# Reading a minibinder interface on a STAS/SEC14 domain

We start with a 74-residue minibinder, modelled with its helices against a STAS/SEC14 domain-containing protein from Oceanicaulis.

Target sequence: MPEIGVLRYNITGLETNAETEPGLVNICRRLEAEPQWTGVLFDHSQSQISYTLAEFSERVDYAIKHFPRRVKIAYVFNPQTFVVSARASKLLSSSGIQAQAFPNAKDALDYLVSTENWVRRA

Starting design: MEIDPNLYPPPGEDETEEERERRIEEYREEIKEMVKKISKEYPDDVLRELIEIVKEQNFANGPYYIEQFEKVLQ

The two are predicted to dock like this:
Amino acid sequence: MPEIGVLRYNITGLETNAETEPGLVNICRRLEAEPQWTGVLFDHSQSQISYTLAEFSERVDYAIKHFPRRVKIAYVFNPQTFVVSARASKLLSSSGIQAQAFPNAKDALDYLVSTENWVRRA
Amino acid sequence: MEIDPNLYPPPGEDETEEERERRIEEYREEIKEMVKKISKEYPDDVLRELIEIVKEQNFANGPYYIEQFEKVLQ
């Protein structure tokens, strides 16, 4: 979604640690090399997780160390990916990276493109 | 038009009252089913952590998520 500065990753099928770790490294390198990206959407609504919460935590730690702070991150979850998405968004937010988890892609995209006017409560 | 934080997704401008009620109920049913599945897979400590995350992140329909999580913890 280059027109709005959003890298969207639609993840499907069974997610394994061996596949996810190299992908995250490549995303971080791309964000560093290509400054036009201001948002990343990780859509986990069509996937299942096969890795442990400990393995997941290690990947979040990597993102905390390497993601540029200019980039907003949004997760889209399903029942099987809700826990990891919620934890990721909290850990990133606590570390100063703008991140939030959503039950659908529409709200995630609205969050990512909003610079000043995302209002969840009036 | 103010957005009710308990409604998800935000209402459309051309939506009838019947369409709005159906949409709200469908989203609440989806949340309820999601919470039931999570409660079967994770211990209570994880569920309590999720409640705190929902509060901190101000999820759309966040209070309904919290209500459903608290119900299964009882």

Binder residues M34, I38, F59, Y65 and F69 gather around target F82, while Y42 and L50 cover target V83. Along the binder's second helix, E49 and E56 form salt bridges with target R87 and K90, respectively.

Nothing here is measured: every structure and every effect on binding is a computed prediction. Substitutions are always in the binder, and each candidate is compared with the parent sequence, the best design so far, replacing it only if it does better.

## 1. L50S

Problem: Binder L50, in the second helix, rests on target V83. Is the L50S candidate worse at binding than the parent sequence?

Solution: No, it is predicted to be equivalent, so leucine stays. The pose shifts, binder S50 and L47 meet target F82, and binder F59 leaves target F77. Repacking may compensate for the smaller side chain.

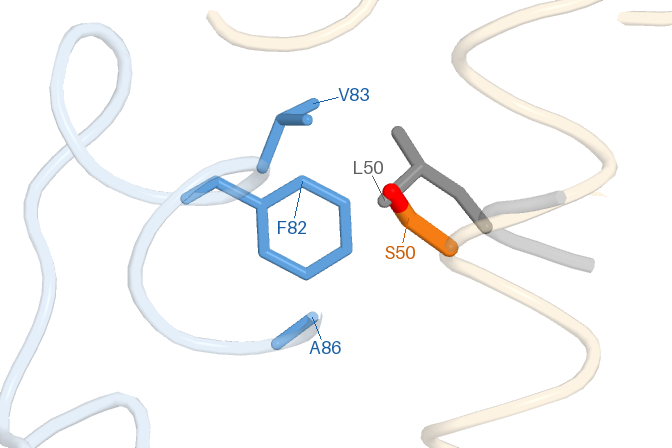
L50S beside target F82, V83 and A86, with the old side chain gray, the new one orange and target residues blue. These views use one predicted model apiece and draw its polar contacts as dashes; some don't hold up in repeat predictions, and the text doesn't count them.

## 2. K37Y

Problem: Binder K37, in the first helix, has no stable target contact. What happens to binding with K37Y?

Solution: It likely goes up, and Y37 is carried forward. In a shifted pose, the tyrosine lies against target P79 and Q80. An aromatic ring probably offers proline a better packing surface than flexible lysine does.

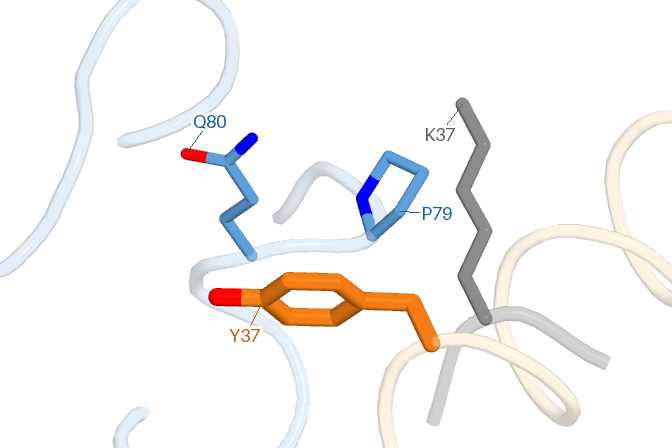
K37Y with target P79 and Q80.

## 3. Q57R

Problem: Binder Q57, in the second helix, hydrogen-bonds to target S89 and, through its backbone, to target Q100. So if I introduce Q57R, does binding go down?

Solution: No, predicted binding goes up, and R57 is kept. It retains the backbone bond, lies along target K90 and S93, and hydrogen-bonds to target S93 and the backbone of target A99. Arginine's length and hydrogen-bond donors plausibly reach partners that glutamine misses.

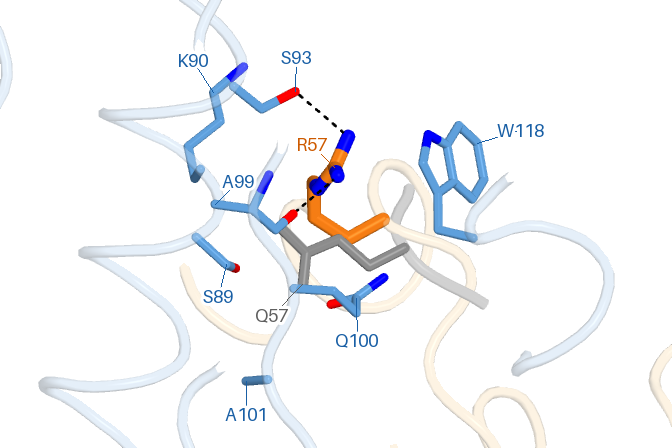
Q57R among target S89, K90, S93, A99 and Q100.

## 4. I53E and R57Q

Problem: In the binder's second helix, I53 covers target A86, R87 and K90, while R57 bonds to target S93, A99 and Q100. Is the I53E, R57Q candidate worse at binding?

Solution: Yes, it is predicted to be far worse, with no reliable placement on the target. R57Q undoes an earlier gain, and I53E puts charge where a hydrocarbon side chain fits. Either could contribute.

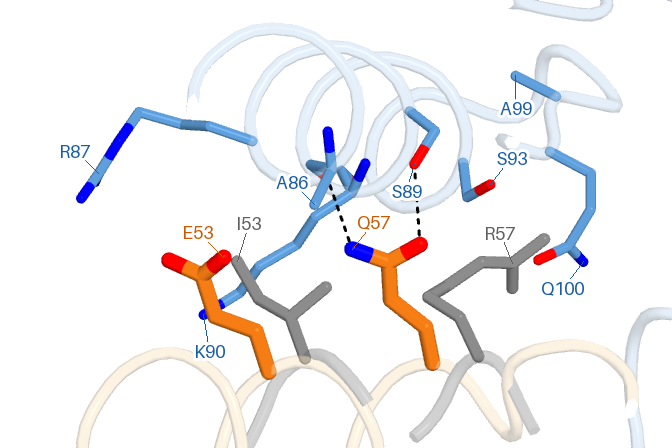
I53E and R57Q near target A86, R87, K90 and S93.

## 5. R57M and N58D

Problem: Binder R57 holds those same hydrogen bonds, and its loop neighbour N58 has no lasting target partner. What happens to binding with R57M and N58D?

Solution: It likely goes down. In a shifted pose, M57 touches target Q100 and A101, D58 finds no partner, and binder F59 loses target A86. Methionine cannot reproduce arginine's side-chain hydrogen bonds, a plausible cause, though N58D may share responsibility.

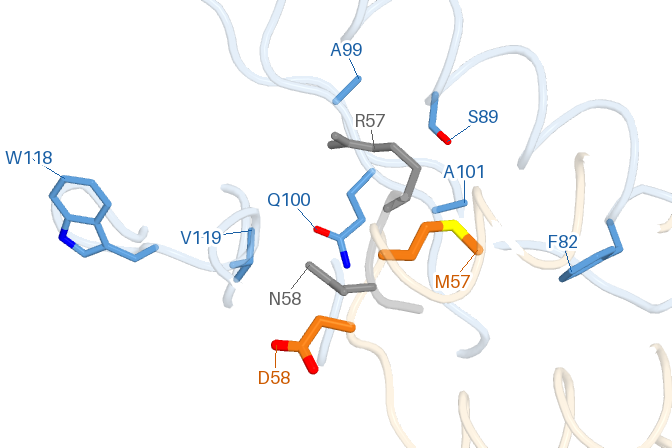
R57M and N58D near target S89, A99, Q100 and A101.

## 6. P5G and Y27Q

Problem: Neither P5 in the binder's strand nor Y27 in its first helix consistently touches the target. So if I introduce P5G and Y27Q, does binding go down?

Solution: No, it goes up in the model, and both enter the parent sequence. The binder moves, Q27 grazes target N104, and binder Y42 leaves target L53. These contacts explain little. Removing proline may relax the strand, but neither substitution is tested alone.

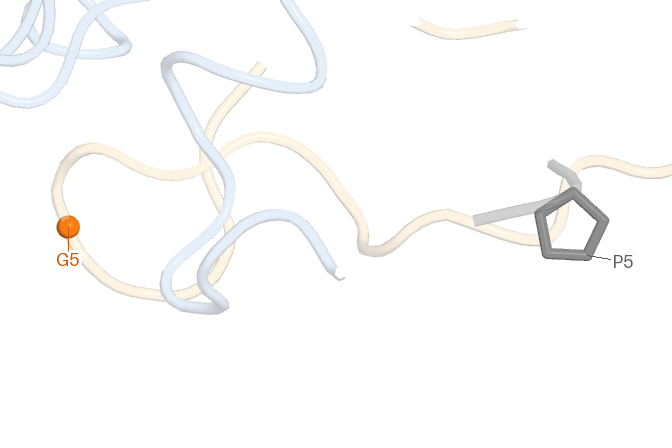
P5G, with the old binder laid onto the new pose and no target residue close enough to draw.

## 7. G5H

Problem: Binder G5, in the strand, has no regular target contact. Is the G5H candidate worse at binding than the parent sequence?

Solution: No, the prediction is equivalent, and glycine stays. Histidine also finds no partner, suggesting that this position does not require glycine's flexibility.

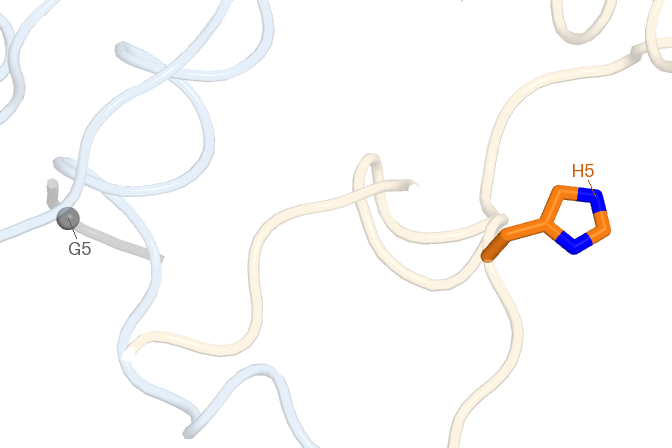
G5H, with the old binder overlaid on the new pose and no target residue in drawing range.

## 8. M1S

Problem: M1, at the binder's amino terminus, has no settled target contact. What happens to binding with M1S?

Solution: It likely goes up, so S1 is kept. The pose changes, but serine has no settled contact either, leaving the gain unexplained.

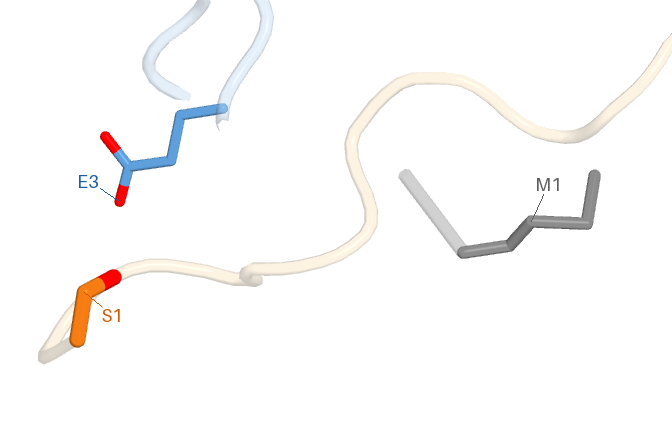
M1S near target E3, with the old binder laid onto the new pose.

## 9. Q27M

Problem: Binder Q27, in the first helix, now lacks a consistent target partner. So if I introduce Q27M, does binding go down?

Solution: No, predicted binding holds steady, and glutamine remains. Methionine also stays unengaged, so polarity here probably matters little.

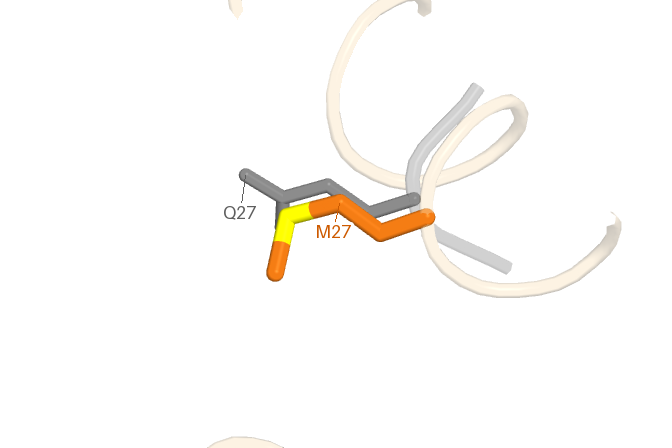
Q27M, with no target residue near enough to show.

## 10. V46E and N58D

Problem: Binder V46, in the second helix, brushes target V83 and R87, while binder loop residue N58 grazes target Q100. Is the V46E, N58D candidate worse at binding?

Solution: Yes, it is computed to be worse. The pose shifts, E46 forms a salt bridge with target R87, and D58 meets target R121. These contacts may not repay the cost of stripping water from the new charges, though the pair does not tell us which substitution matters.

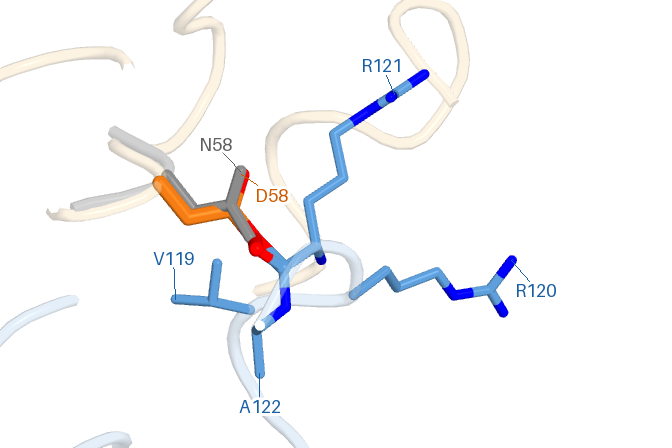
N58D beside target V119, R120, R121 and A122.

## 11. D44P and V46E

Problem: Early in the binder's second helix, D44 has no stable target contact, and V46 skims target V83 and R87. What happens to binding with D44P and V46E?

Solution: It likely goes down sharply. The binder shifts, P44 remains unengaged, and E46 scarcely reaches target R87. Proline might disturb the start of the helix, but V46E, shared with the previous candidate, is also a suspect.

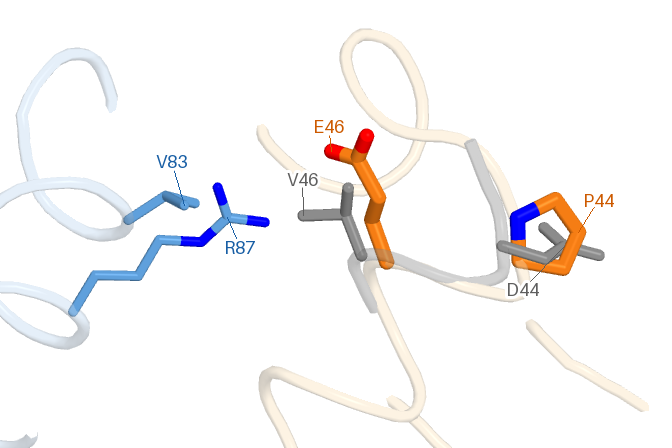
D44P and V46E with target V83 and R87.

## 12. G12E and E21R

Problem: Binder G12, in a loop, and E21, in the first helix, both lack regular target contacts. So if I introduce G12E and E21R, does binding go down?

Solution: No, it holds steady in the model, and neither is kept. The new side chains do not engage the target, so their charges are probably accommodated by water.

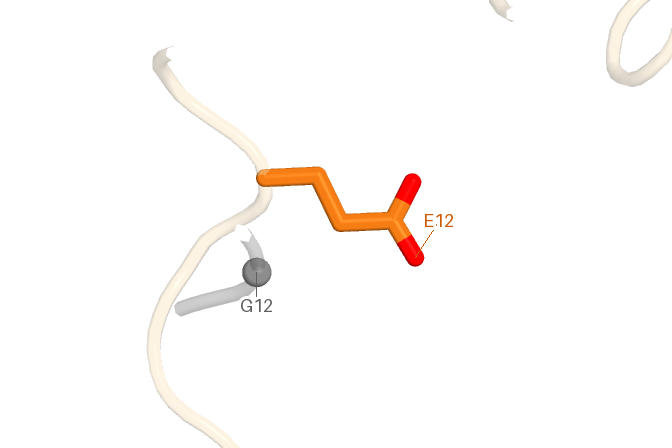
G12E, with the old binder placed on the new pose and no target residue close enough to draw.

## 13. D45E

Problem: Binder D45, in the second helix, has no lasting target partner. Is the D45E candidate worse at binding than the parent sequence?

Solution: No, it is predicted to be equivalent, so aspartate stays. Although the pose moves, glutamate gains no contact. Extending the same charge by a carbon apparently changes little.

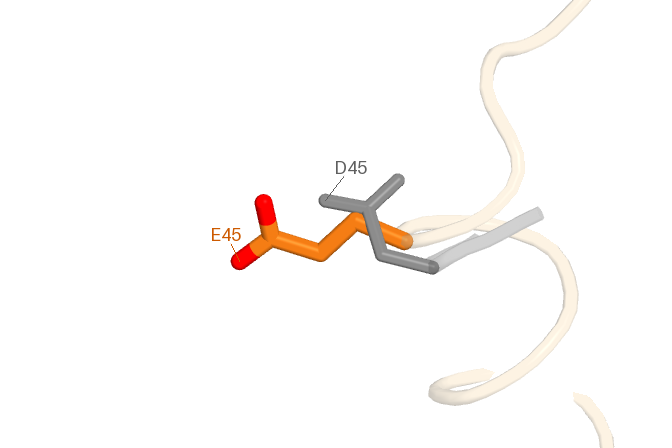
D45E, with no target residue in drawing range.

## 14. E56D and F69W

Problem: Binder E56, in the second helix, pairs with target K90, and binder F69, in the third, leans on target F82. What happens to binding with E56D and F69W?

Solution: It likely stays put, and the parent sequence stands. D56 keeps the salt bridge and nestles against target K90, while W69 still meets target F82. Preserving an acid and an aromatic ring seems sufficient here.

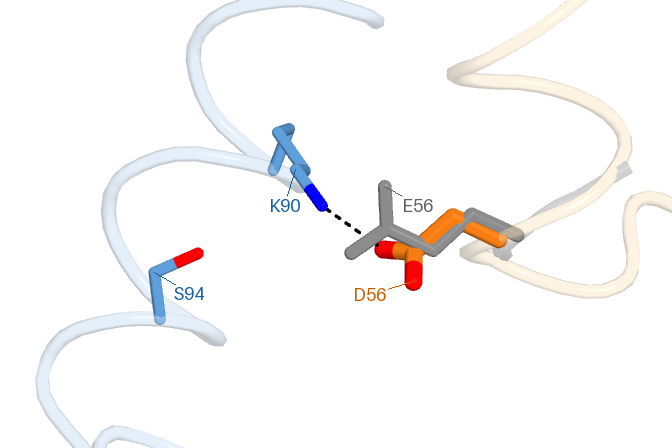
E56D beside target K90 and S94.

## 15. I3D and I53E

Problem: Binder I3, in the strand, has no stable target contact, while binder I53 covers target A86, R87 and K90. So if I introduce I3D and I53E, does binding go down?

Solution: Yes, predicted binding drops steeply, and no dependable pose emerges. Both candidates containing I53E behave this way. Perhaps this site needs nonpolar packing against alanine and the carbon stems of arginine and lysine, although I53E is not tested alone.

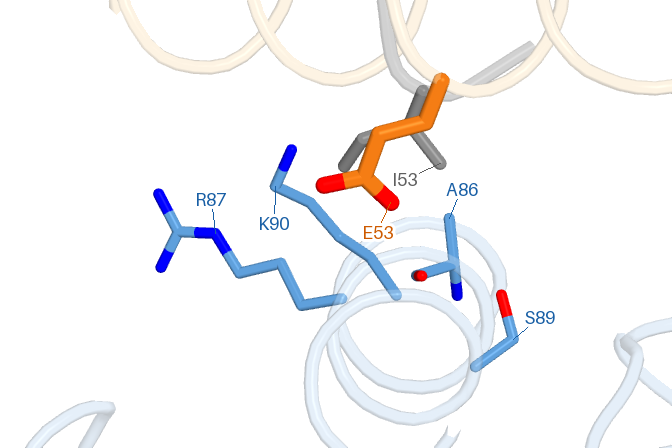
I53E near target A86, R87, S89 and K90, with the candidate laid onto the parent's pose.

## 16. V46E

Problem: Binder V46 still makes only glancing contact with target V83 and R87. Is a candidate with V46E alone worse at binding?

Solution: Yes, it is predicted to be far worse, despite a salt bridge from E46 to target R87. This substitution is therefore enough to do harm. Glutamate may sit poorly beside nonpolar target V83, or compete with binder E49 for the arginine.

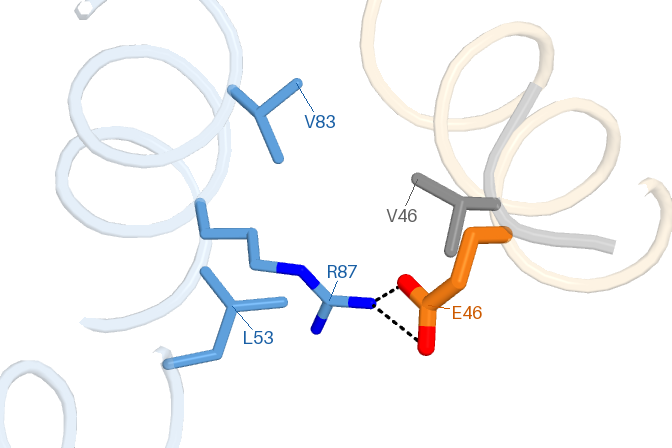
V46E with target L53, V83 and R87.

## 17. E2R and Y8F

Problem: In the binder's strand, E2 has no consistent target partner, and Y8 now rests on target V113. What happens to binding with E2R and Y8F?

Solution: It likely goes up, and both are kept. The pose shifts, with backbone-to-backbone hydrogen bonds joining R2 to target N10 and F8 to target I4. F8 settles against target V6, L109 and V113, while binder S1 touches target Y9 and hydrogen-bonds to target E19.

The pattern suggests that the binder's strand pairs along a target strand. Losing tyrosine's hydroxyl may suit the hydrophobic patch, but the credit belongs to the pair.

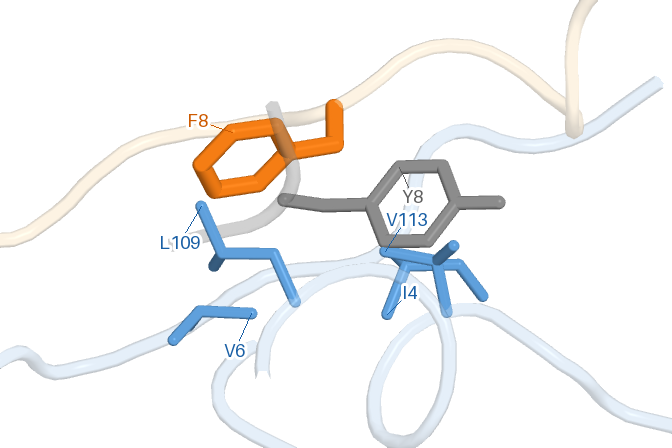
Y8F among target I4, V6, L109 and V113, with the old binder laid onto the new pose.

## 18. D4W and N58Y

Problem: Binder D4, in the strand, pairs its backbone with target R8 and hydrogen-bonds to target N10, while binder loop residue N58 brushes target Q100. So if I introduce D4W and N58Y, does binding go down?

Solution: Yes, computed binding drops greatly. In the shifted pose, Y58 makes a backbone hydrogen bond to target Q100, but W4 has no stable contact, and binder S1 loses contacts with target Y9 and E19. Bulky tryptophan may disrupt the strand pairing, though N58Y could contribute.

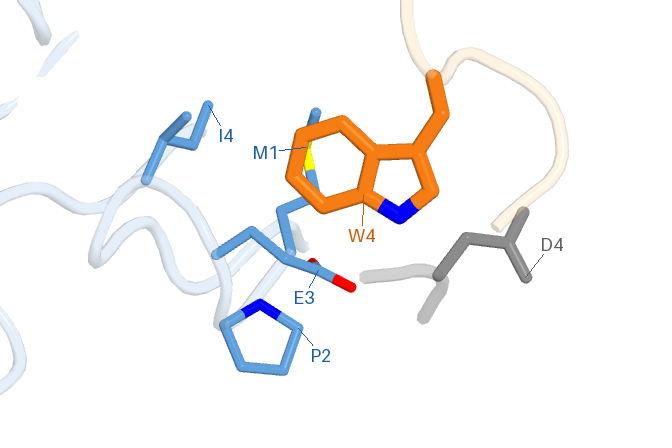
D4W near target M1, P2, E3 and I4, with the old binder laid onto the new pose.

## What this target wants

The best design is candidate 17, carrying M1S, E2R, P5G, Y8F, Y27Q, K37Y and Q57R. It is predicted to be far better than the start, with a confidently modelled interface.

Final design: SRIDGNLFPPPGEDETEEERERRIEEQREEIKEMVKYISKEYPDDVLRELIEIVKERNFANGPYYIEQFEKVLQ

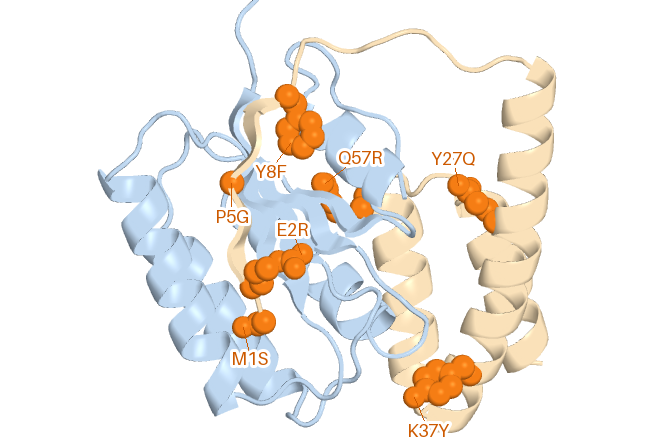
The final complex, with the target pale blue, the binder pale orange and side chains that differ from the start as orange spheres.

The predictions favor a hydrophobic and aromatic cradle for target F82 and V83, built from binder M34, I38, Y42, L50, F59, Y65 and F69, although serine is tolerated at position 50. Beside it, they favor tyrosine at binder position 37 against target P79 and Q80, nonpolar packing at 53, and arginine at 57 to reach target S93 and A99. Acids at binder positions 49 and 56 complement target R87 and K90.

They also favor a binder strand paired with target I4, V6, R8 and N10. Here binder S1 bonds to target E19, binder D4 bonds to target N10, and binder I3 and F8 supply hydrophobic packing.

The predictions argue against glutamate at binder position 46 and, less certainly because the substitutions come in pairs, against an acid at 53, a bulky ring at 4 or losing arginine at 57. A nearby positive charge on this target is not enough reason to add an acid: predicted binding can fall even when the salt bridge forms.